Student: The target is the DUF1307 domain-containing protein from Erysipelotrichales.

Target sequence: MRDDTKPILNYRSDRMKKRILGVLLLMIVSGCTQKEKKVIEQITCKGTLQDTSITTTLKAENNQIQEQSILLQSDYAAYGYSDKQMAACIKERQKEYSKIKGLQYEAFVSGKKFMQKLHFDLRNVNAQELKDMDFLTAANTSDFVLDKAVAVYESQGLVCTTD

Starting minibinder: MITEQDKAAYRFFKRQFKGGLGRKFERRADAFIERNLPNLPEEREEDAYVAYLVLWLLEYAGSEEEKREWRERFERFLEELRR

The predicted pose of the binder on its target:
């Protein structure tokens, strides 16, 4: 149930554990903009956390993340589940994820690999809804800052490059 | 009977999603525990979720032989948890 080792995989609310991927966490940042110059940046971070390959792309304006795409791939061959069993769990979670404003979610299984694609339009999300679904740890804006997000991913061992 | 490998498989499955296996899974697992394991010690709750996941995925096993194996596995887990 609870797991001490991975940010994205630790859903217990009473522990201080960090999620290894903590899907950079999707807090809405309100209003703290300087209007001097619009700076558009896109950074892609890649790596493997435990048994999950992660590629995430963050698009930001003035250091405020506007969109995030995430591709996850996991190998479940060692766990004895069939592709059909994994697909059944996907179906249930896909129903819940489809209700999240600002999220586009696709997932599939093939050859003992489980793949998930998430796209967040952070301009159109509800922060409380994301906190309730454990995409955010708090309803505050500190995690939607590009520099902070990259630092967290790099601290987890991902390699981030500017596009 | 409920091995570390069984727990690892459950934890792998849970960590693939934000919020774990979801509210529907959790509500149904909690109802299963309430009905079938009323005296379950708190430290065994994860084991009960492991058993419930086996029950949930039983219908999606690949062959009828595998379904029987998964059913037997579930029944053994349930017996262990009731002791």
């Amino acid at each position: 149930m609870r797991d001490d080792t991975k940010p994205i995989l630790n859903y217990r609310s009473d522990r201080m554990k960090k999620r290894i991927l903590g899907v950079l966490l999707l807090m809405i940042v309100s209003g703290c903009t300087q209007k001097e110059k619009k700076v558009i940046e896109q950074i892609t971070c890649k790596g493997t956390l435990q048994d999950t390959s992660i590629t995430t792309t963050l698009k930001a304006e003035n250091n405020q993340i506007q969109e995030q795409s995430i591709l996850l791939q996991s190998d479940y061959a060692a766990y004895g589940y069939s592709d059909k069993q994994m697909a059944a769990c996907i179906k249930e979670r896909q129903k819940e994820y489809s209700k999240i404003k600002g999220l586009q979610y696709e997932a599939f299984v093939s050859g003992k690999k489980f793949m998930q694609k998430l796209h967040f339009d952070l301009r159109n999300v509800n922060a409380q809804e994301l906190k309730d679904m454990d995409f955010l740890t708090a309803a505050n804006t500190s995690d939607f800052v590009l520099d902070k997000a990259v630092a967290v991913y790099e601290s987890q061992g991902l390699v981030c490059t500017t596009d | 009977m409920i091995t570390e490998q069984d727990k690892a498989a459950y934890r792998f499955f849970k960590r693939q999603f934000k919020g774990g296996l979801g509210r529907k899974f959790e509500r149904r697992a909690d109802a299963f525990i309430e009905r079938n394991l009323p005296n379950l010690p708190e430290e065994r709750e994860e084991d009960a979720y492991v058993a419930y996941l086996v029950l949930w995925l039983l219908e999606y096993a690949g062959s009828e032989e595998e379904k029987r194996e998964w059913r037997e596995r579930f029944e053994r887990f349930l017996e262990e948890l009731r002791r």

Tutor: Every structure and effect we discuss comes from a computer prediction of the complex, not from a measurement.

Student: What does K24N do? Binder Lys24, on helix 2, forms a salt bridge with target Glu92.

Tutor: Predicted affinity is about the same. Asn24 only grazes target Glu92 and Glu96, which suggests the salt bridge adds little. The starting design remains the current lead.

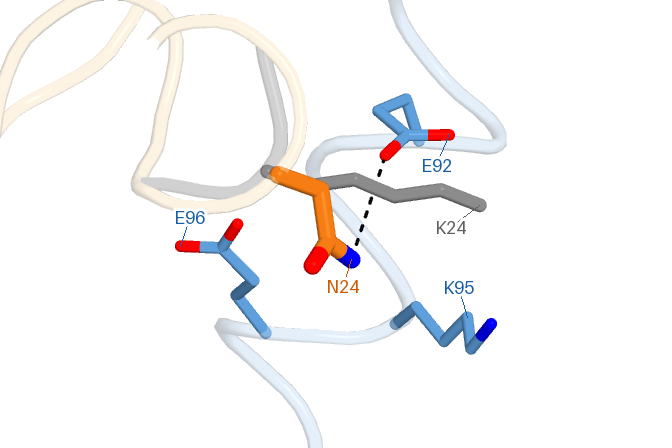
K24N beside target Glu92, Lys95 and Glu96, with the old side chain gray, the new one orange and target residues blue. Dashes in these pictures mark polar contacts in a single prediction; the text follows the consensus of the predictions, so the two can differ.

Student: And A9S+Y60R? Binder Ala9, on helix 1, sits against target Tyr79 and Tyr81, while binder Tyr60, on helix 3, lies along target Lys84, Gln85 and Ala88.

Tutor: The pair is predicted to impair binding severely. The mutant cannot be placed reliably, so there are no contacts to interpret, and neither mutation can be singled out.

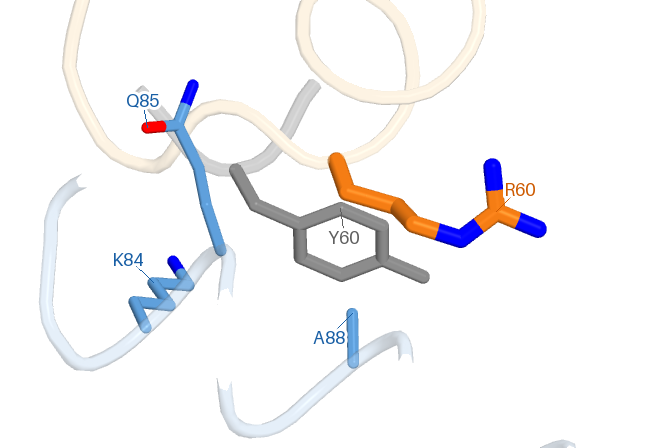
Y60R laid onto the earlier pose, near target Lys84, Gln85 and Ala88.

Student: What about F17Y+L21F? Binder Phe17 touches target Ile90, Arg93, Phe114 and Gln116, and binder Leu21 just brushes target Arg93.

Tutor: Predicted binding hardly changes, and neither is kept. The binder shifts, with Tyr17 against target Cys89 and Phe21 against target Glu92. It seems to absorb the extra bulk by moving.

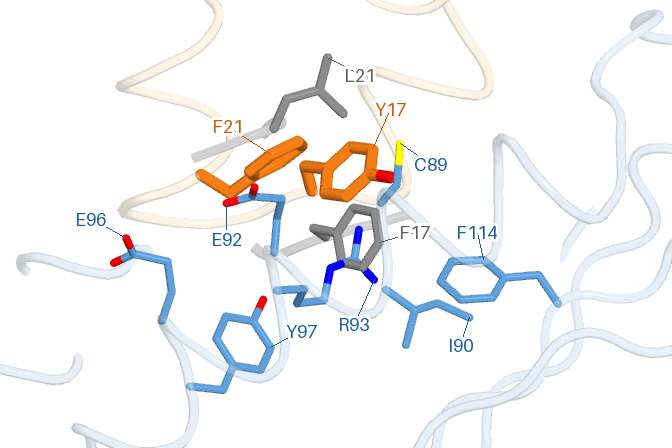
F17Y+L21F among target residues including Cys89, Glu92 and Arg93.

Student: Binder Phe12, on helix 1, rests against target Asp51, Ser74, Tyr76 and Tyr79. How does F12R fare?

Tutor: Predicted affinity is far lower, with no dependable pose. Arginine could in principle pair with the aspartate, but the two target tyrosines probably favor an aromatic neighbor.

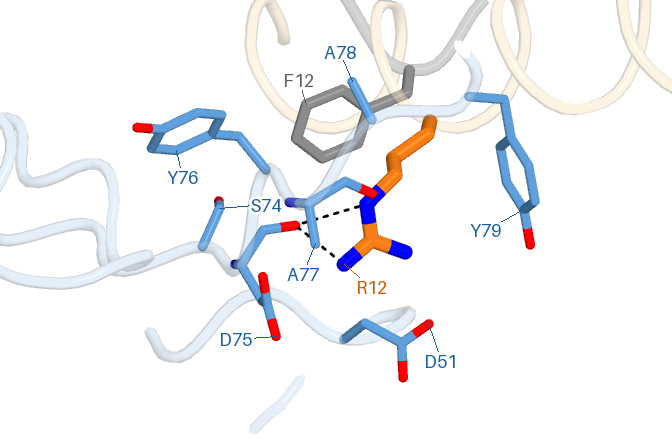
F12R with target Asp51, Ser74, Tyr76 and Tyr79.

Student: What happens with L57M? Binder Leu57, on helix 3, contacts target Tyr81 and Gln85, and its backbone hydrogen-bonds to that glutamine.

Tutor: It leaves predicted affinity essentially unchanged, so the current lead stands. Met57 keeps those contacts and reaches target Cys89, while binder Gly19 gains a backbone hydrogen bond with target Met133. Either hydrophobic side chain appears to fit.

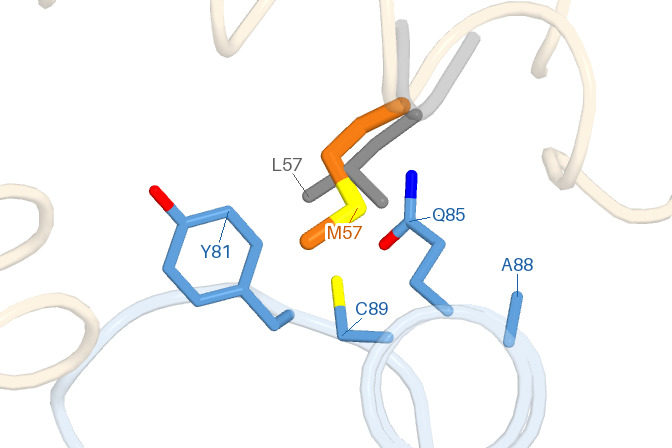
L57M next to target Tyr81, Gln85, Ala88 and Cys89.

Student: And F13H? Binder Phe13 lies against target Tyr81, Met86 and Cys89.

Tutor: Predicted binding is about level, and the mutation is not adopted. His13 trades that packing for a hydrogen bond to target Tyr81. The pose moves, and binder Gln16 gains hydrogen bonds to target Thr52 and Arg93 while losing one to Gln116. Gains and losses may cancel.

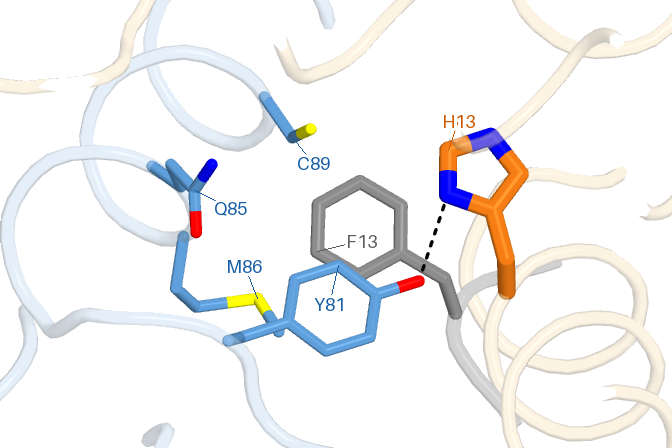
F13H near target Tyr81, Gln85, Met86 and Cys89.

Student: F12K+L21R replaces the binder ring beside target Tyr76 and Tyr79, and the leucine near target Arg93. What follows?

Tutor: A large drop in predicted affinity, without a trustworthy pose. Given F12R, losing the ring is a plausible cause, though L21R could contribute.

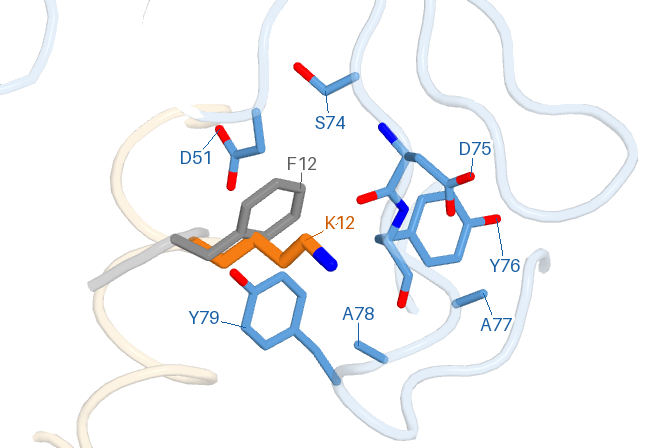
F12K laid onto the earlier pose, by target Asp51, Tyr76 and Tyr79.

Student: How about F12R+K18M? Besides Phe12, it changes binder Lys18, a loop residue that touches target Asp134 and Phe135. Its side chain hydrogen-bonds to the Asp134 backbone, and its own backbone to target Arg93 and Tyr97.

Tutor: This mutant is predicted to impair binding greatly, and its placement is uncertain. F12R does that alone, so we learn little about Lys18.

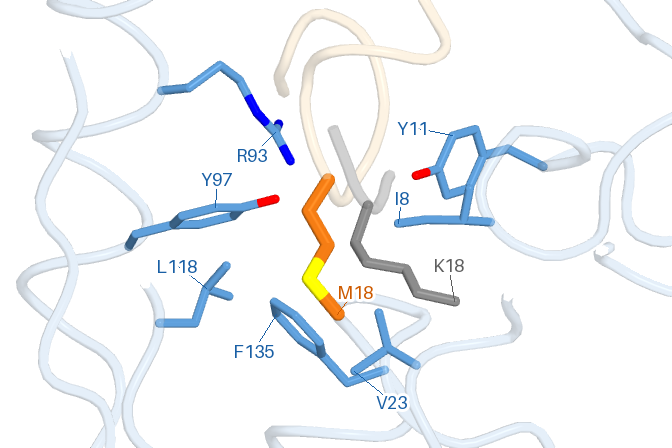
K18M laid onto the earlier pose, with target residues including Arg93, Tyr97 and Phe135.

Student: What does A9I do, where the binder's alanine meets target Tyr79 and Tyr81?

Tutor: It makes predicted affinity much lower. No reliable pose emerges, but a branched side chain may be too large for a spot where a methyl group sits against two rings.

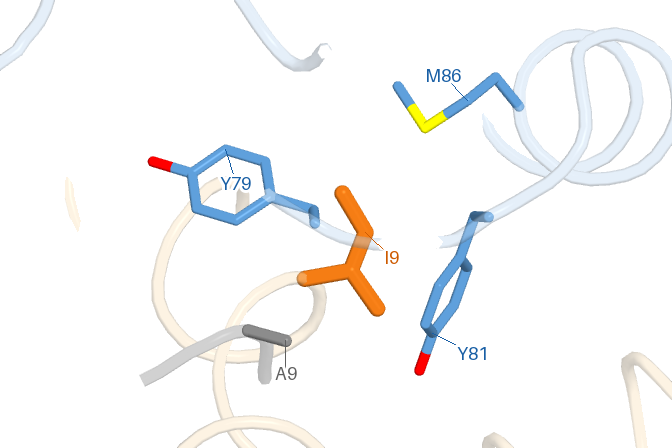
A9I beside target Tyr79, Tyr81 and Met86.

Student: And F12R+Y60R, replacing the binder rings that face target Tyr76 and Tyr79 at one site and Gln85 and Ala88 at the other?

Tutor: Predicted affinity falls steeply. In a shifted pose, binder Arg12 forms a salt bridge with target Asp51, and binder Arg60 with target Glu92. However, Arg12 lacks the contacts with target Ser74 and Tyr76, and binder Ala9 and Phe13 come away from target Tyr81. New charge pairs apparently cannot replace that packing.

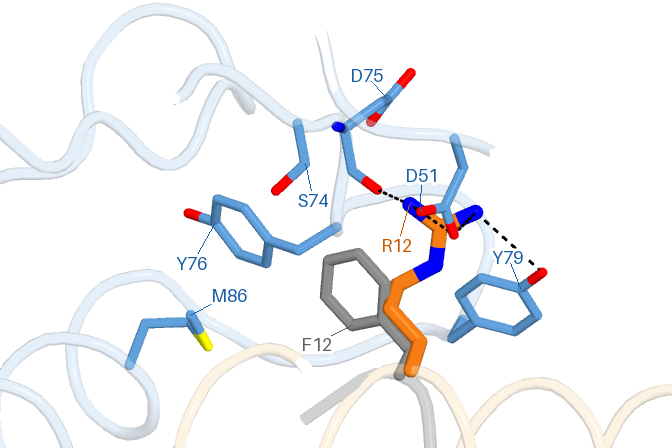
F12R among target Asp51, Tyr76, Tyr79 and Met86.

Student: F12I puts an aliphatic side chain where the binder's ring meets target Tyr76 and Tyr79. What is the result?

Tutor: It is predicted to impair binding sharply, leaving no clear pose. Hydrophobic character alone seems insufficient here.

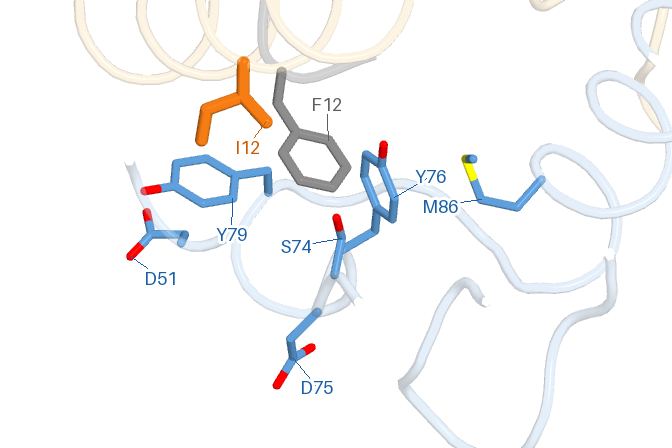
F12I with target Asp51, Ser74, Tyr76 and Tyr79.

Student: Binder Leu53, on helix 3, makes only glancing contact with target Tyr81 and Cys89. What about L53E?

Tutor: Predicted affinity is higher, and this mutant becomes the current lead. Glu53 touches target Tyr81 and hydrogen-bonds to it. The binder also shifts, bringing its Phe17 onto target Met86 and its Leu21 onto target Glu92, while its Phe13 leaves target Tyr81 and Met86. The benefit could come from removing leucine and resettling as much as from the new bond.

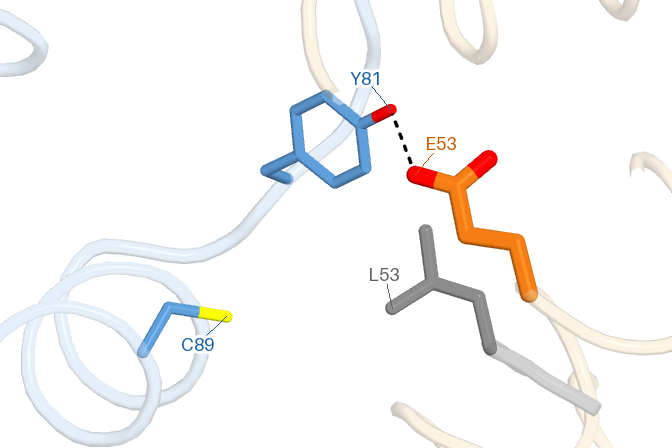
L53E near target Tyr81 and Cys89.

Student: In this lead, binder Phe12 touches target Tyr81 as well as its earlier partners. How does F12N do?

Tutor: Much lower predicted affinity results, with no settled pose. A small polar amide probably cannot cover the surface that the ring does.

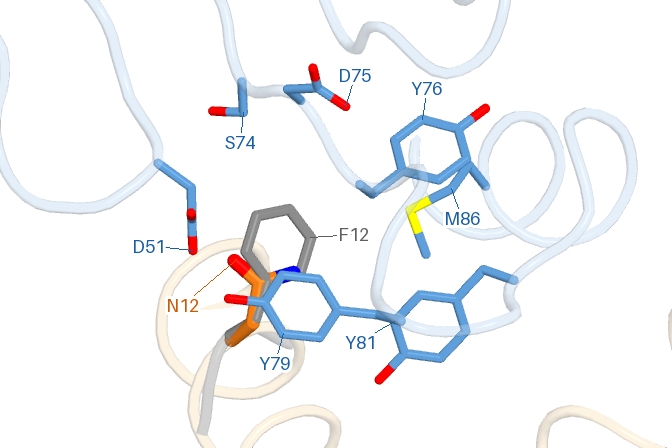
F12N laid onto the earlier pose, by target Tyr76, Tyr79 and Tyr81.

Student: What about E53V, at the binder glutamate that hydrogen-bonds to target Tyr81?

Tutor: It is predicted to improve binding, so Val53 enters the current lead. Valine only skims target Tyr81, so the hydrogen bond looks dispensable. Binder Ala8 now meets target Tyr79 and binder Phe12 reaches target Phe114, while binder Phe17 loses target Met86 and Phe114. A shorter side chain may let helix 1 settle better, though the contacts do not clearly explain the gain.

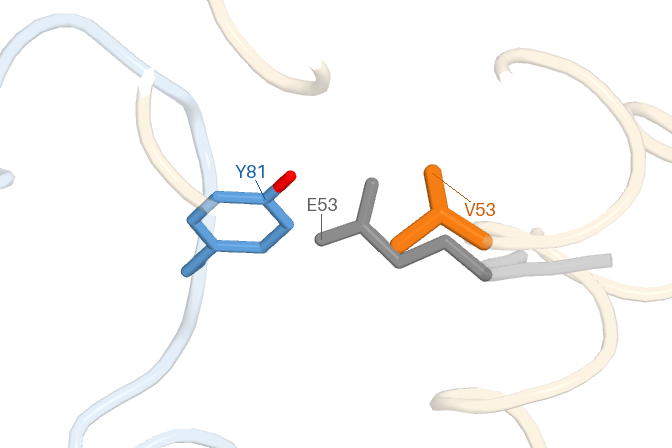
E53V beside target Tyr81.

Student: And F12L, with binder Phe12 now contacting target Asp51, Ser74, Tyr76, Tyr79, Tyr81 and Phe114?

Tutor: Predicted affinity is far lower, and the model finds no convincing placement. Together with the other replacements, this suggests that the target's aromatic cluster needs the size and flat face of a ring.

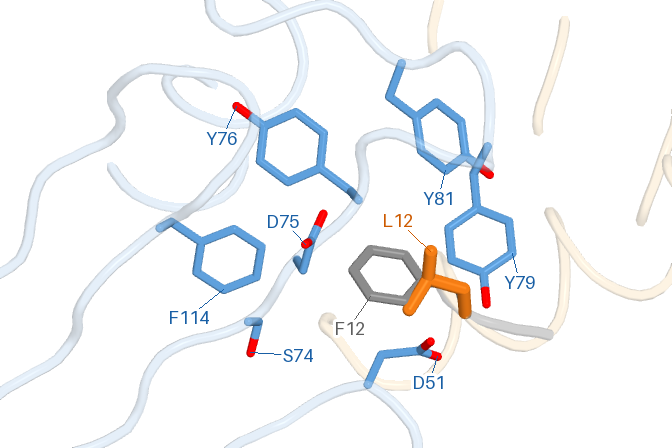
F12L laid onto the earlier pose, among target Tyr76, Tyr79, Tyr81 and Phe114.

Student: What does K14L+L57M do? Binder Lys14, on helix 1, has no consistent target partner, and binder Leu57 still sits on target Tyr81 and Gln85.

Tutor: Together they give higher predicted affinity, and both join the current lead. Met57 again adds target Cys89. In a shifted pose, binder Leu14 and Tyr10 meet target Ile20, and binder Arg15 makes a backbone hydrogen bond with target Val23. A new hydrophobic patch around Ile20 is a plausible reason. L57M alone is neutral in the starting design, but K14L is never tested alone, so the credit stays with the pair.

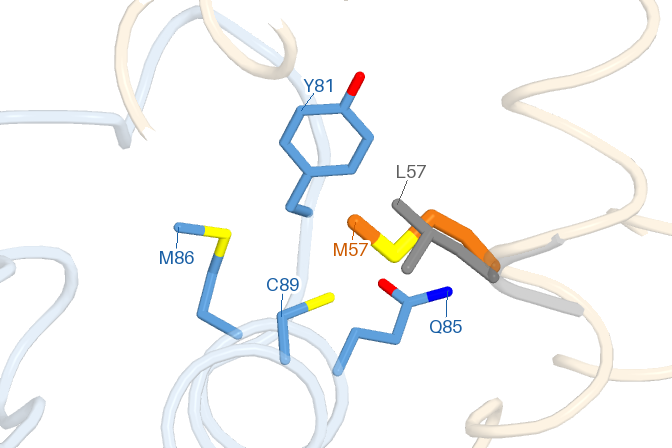
L57M with the old binder laid onto the new pose, near target Tyr81, Gln85, Met86 and Cys89.

Student: Binder Tyr60 now lies on target Gln85 and Ala88. What happens with Y60E?

Tutor: It is predicted to impair binding badly. Glu60 touches the same two residues, yet binder Tyr10 and Lys18 lose target Ile20, and binder Arg15 loses target Val23. The local contacts do not explain this. Perhaps the broad ring steadies the binder against the target helix in a way that a charged side chain cannot.

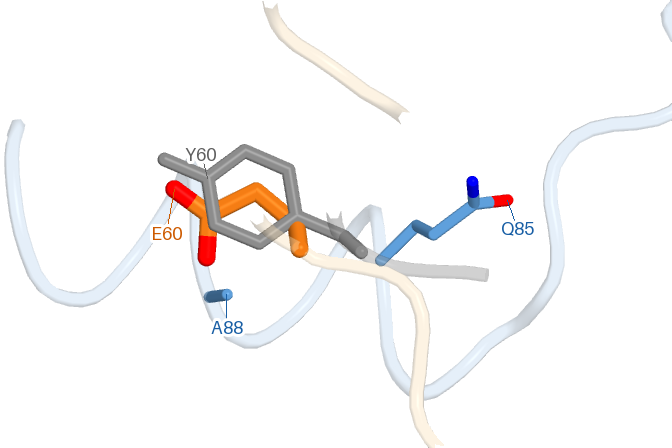
Y60E next to target Gln85 and Ala88.

Student: Which design comes out best overall?

Tutor: The one carrying K14L+L53V+L57M, whose predicted affinity is far higher than that of the start, with a confidently modelled interface.

Final minibinder: MITEQDKAAYRFFLRQFKGGLGRKFERRADAFIERNLPNLPEEREEDAYVAYVVLWMLEYAGSEEEKREWRERFERFLEELRR

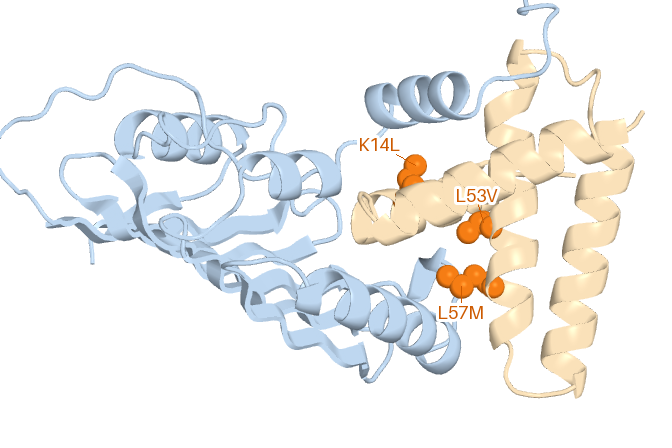
The whole final complex, with the target pale blue, the binder pale orange and the side chains changed by K14L+L53V+L57M as orange spheres.

Student: So what does this target want from a binder?

Tutor: Above all, the predictions favor phenylalanine at binder position 12, against target Tyr76, Tyr79 and Tyr81, with a small alanine nearby at 9. On helix 3 they favor tyrosine at 60 over target Gln85 and Ala88, and valine at 53 ahead of glutamate or leucine. Leucine at 14 and methionine at 57 are favored as a pair, reaching target Ile20 and Cys89.

Polar contacts surround this core in the model, though no mutation tests these ones: binder Arg15 pairs with target Asp51, binder Gln16 hydrogen-bonds to target Thr52 and Ser74, and binder Glu42 and Glu45 pair with the target's own Arg15. Binder positions 13, 17, 21 and 24 tolerate certain changes in the starting design without gain.

The predictions argue against branched bulk at 9, glutamate at 60, and aliphatic, polar or charged replacements at 12, even when a salt bridge is on offer.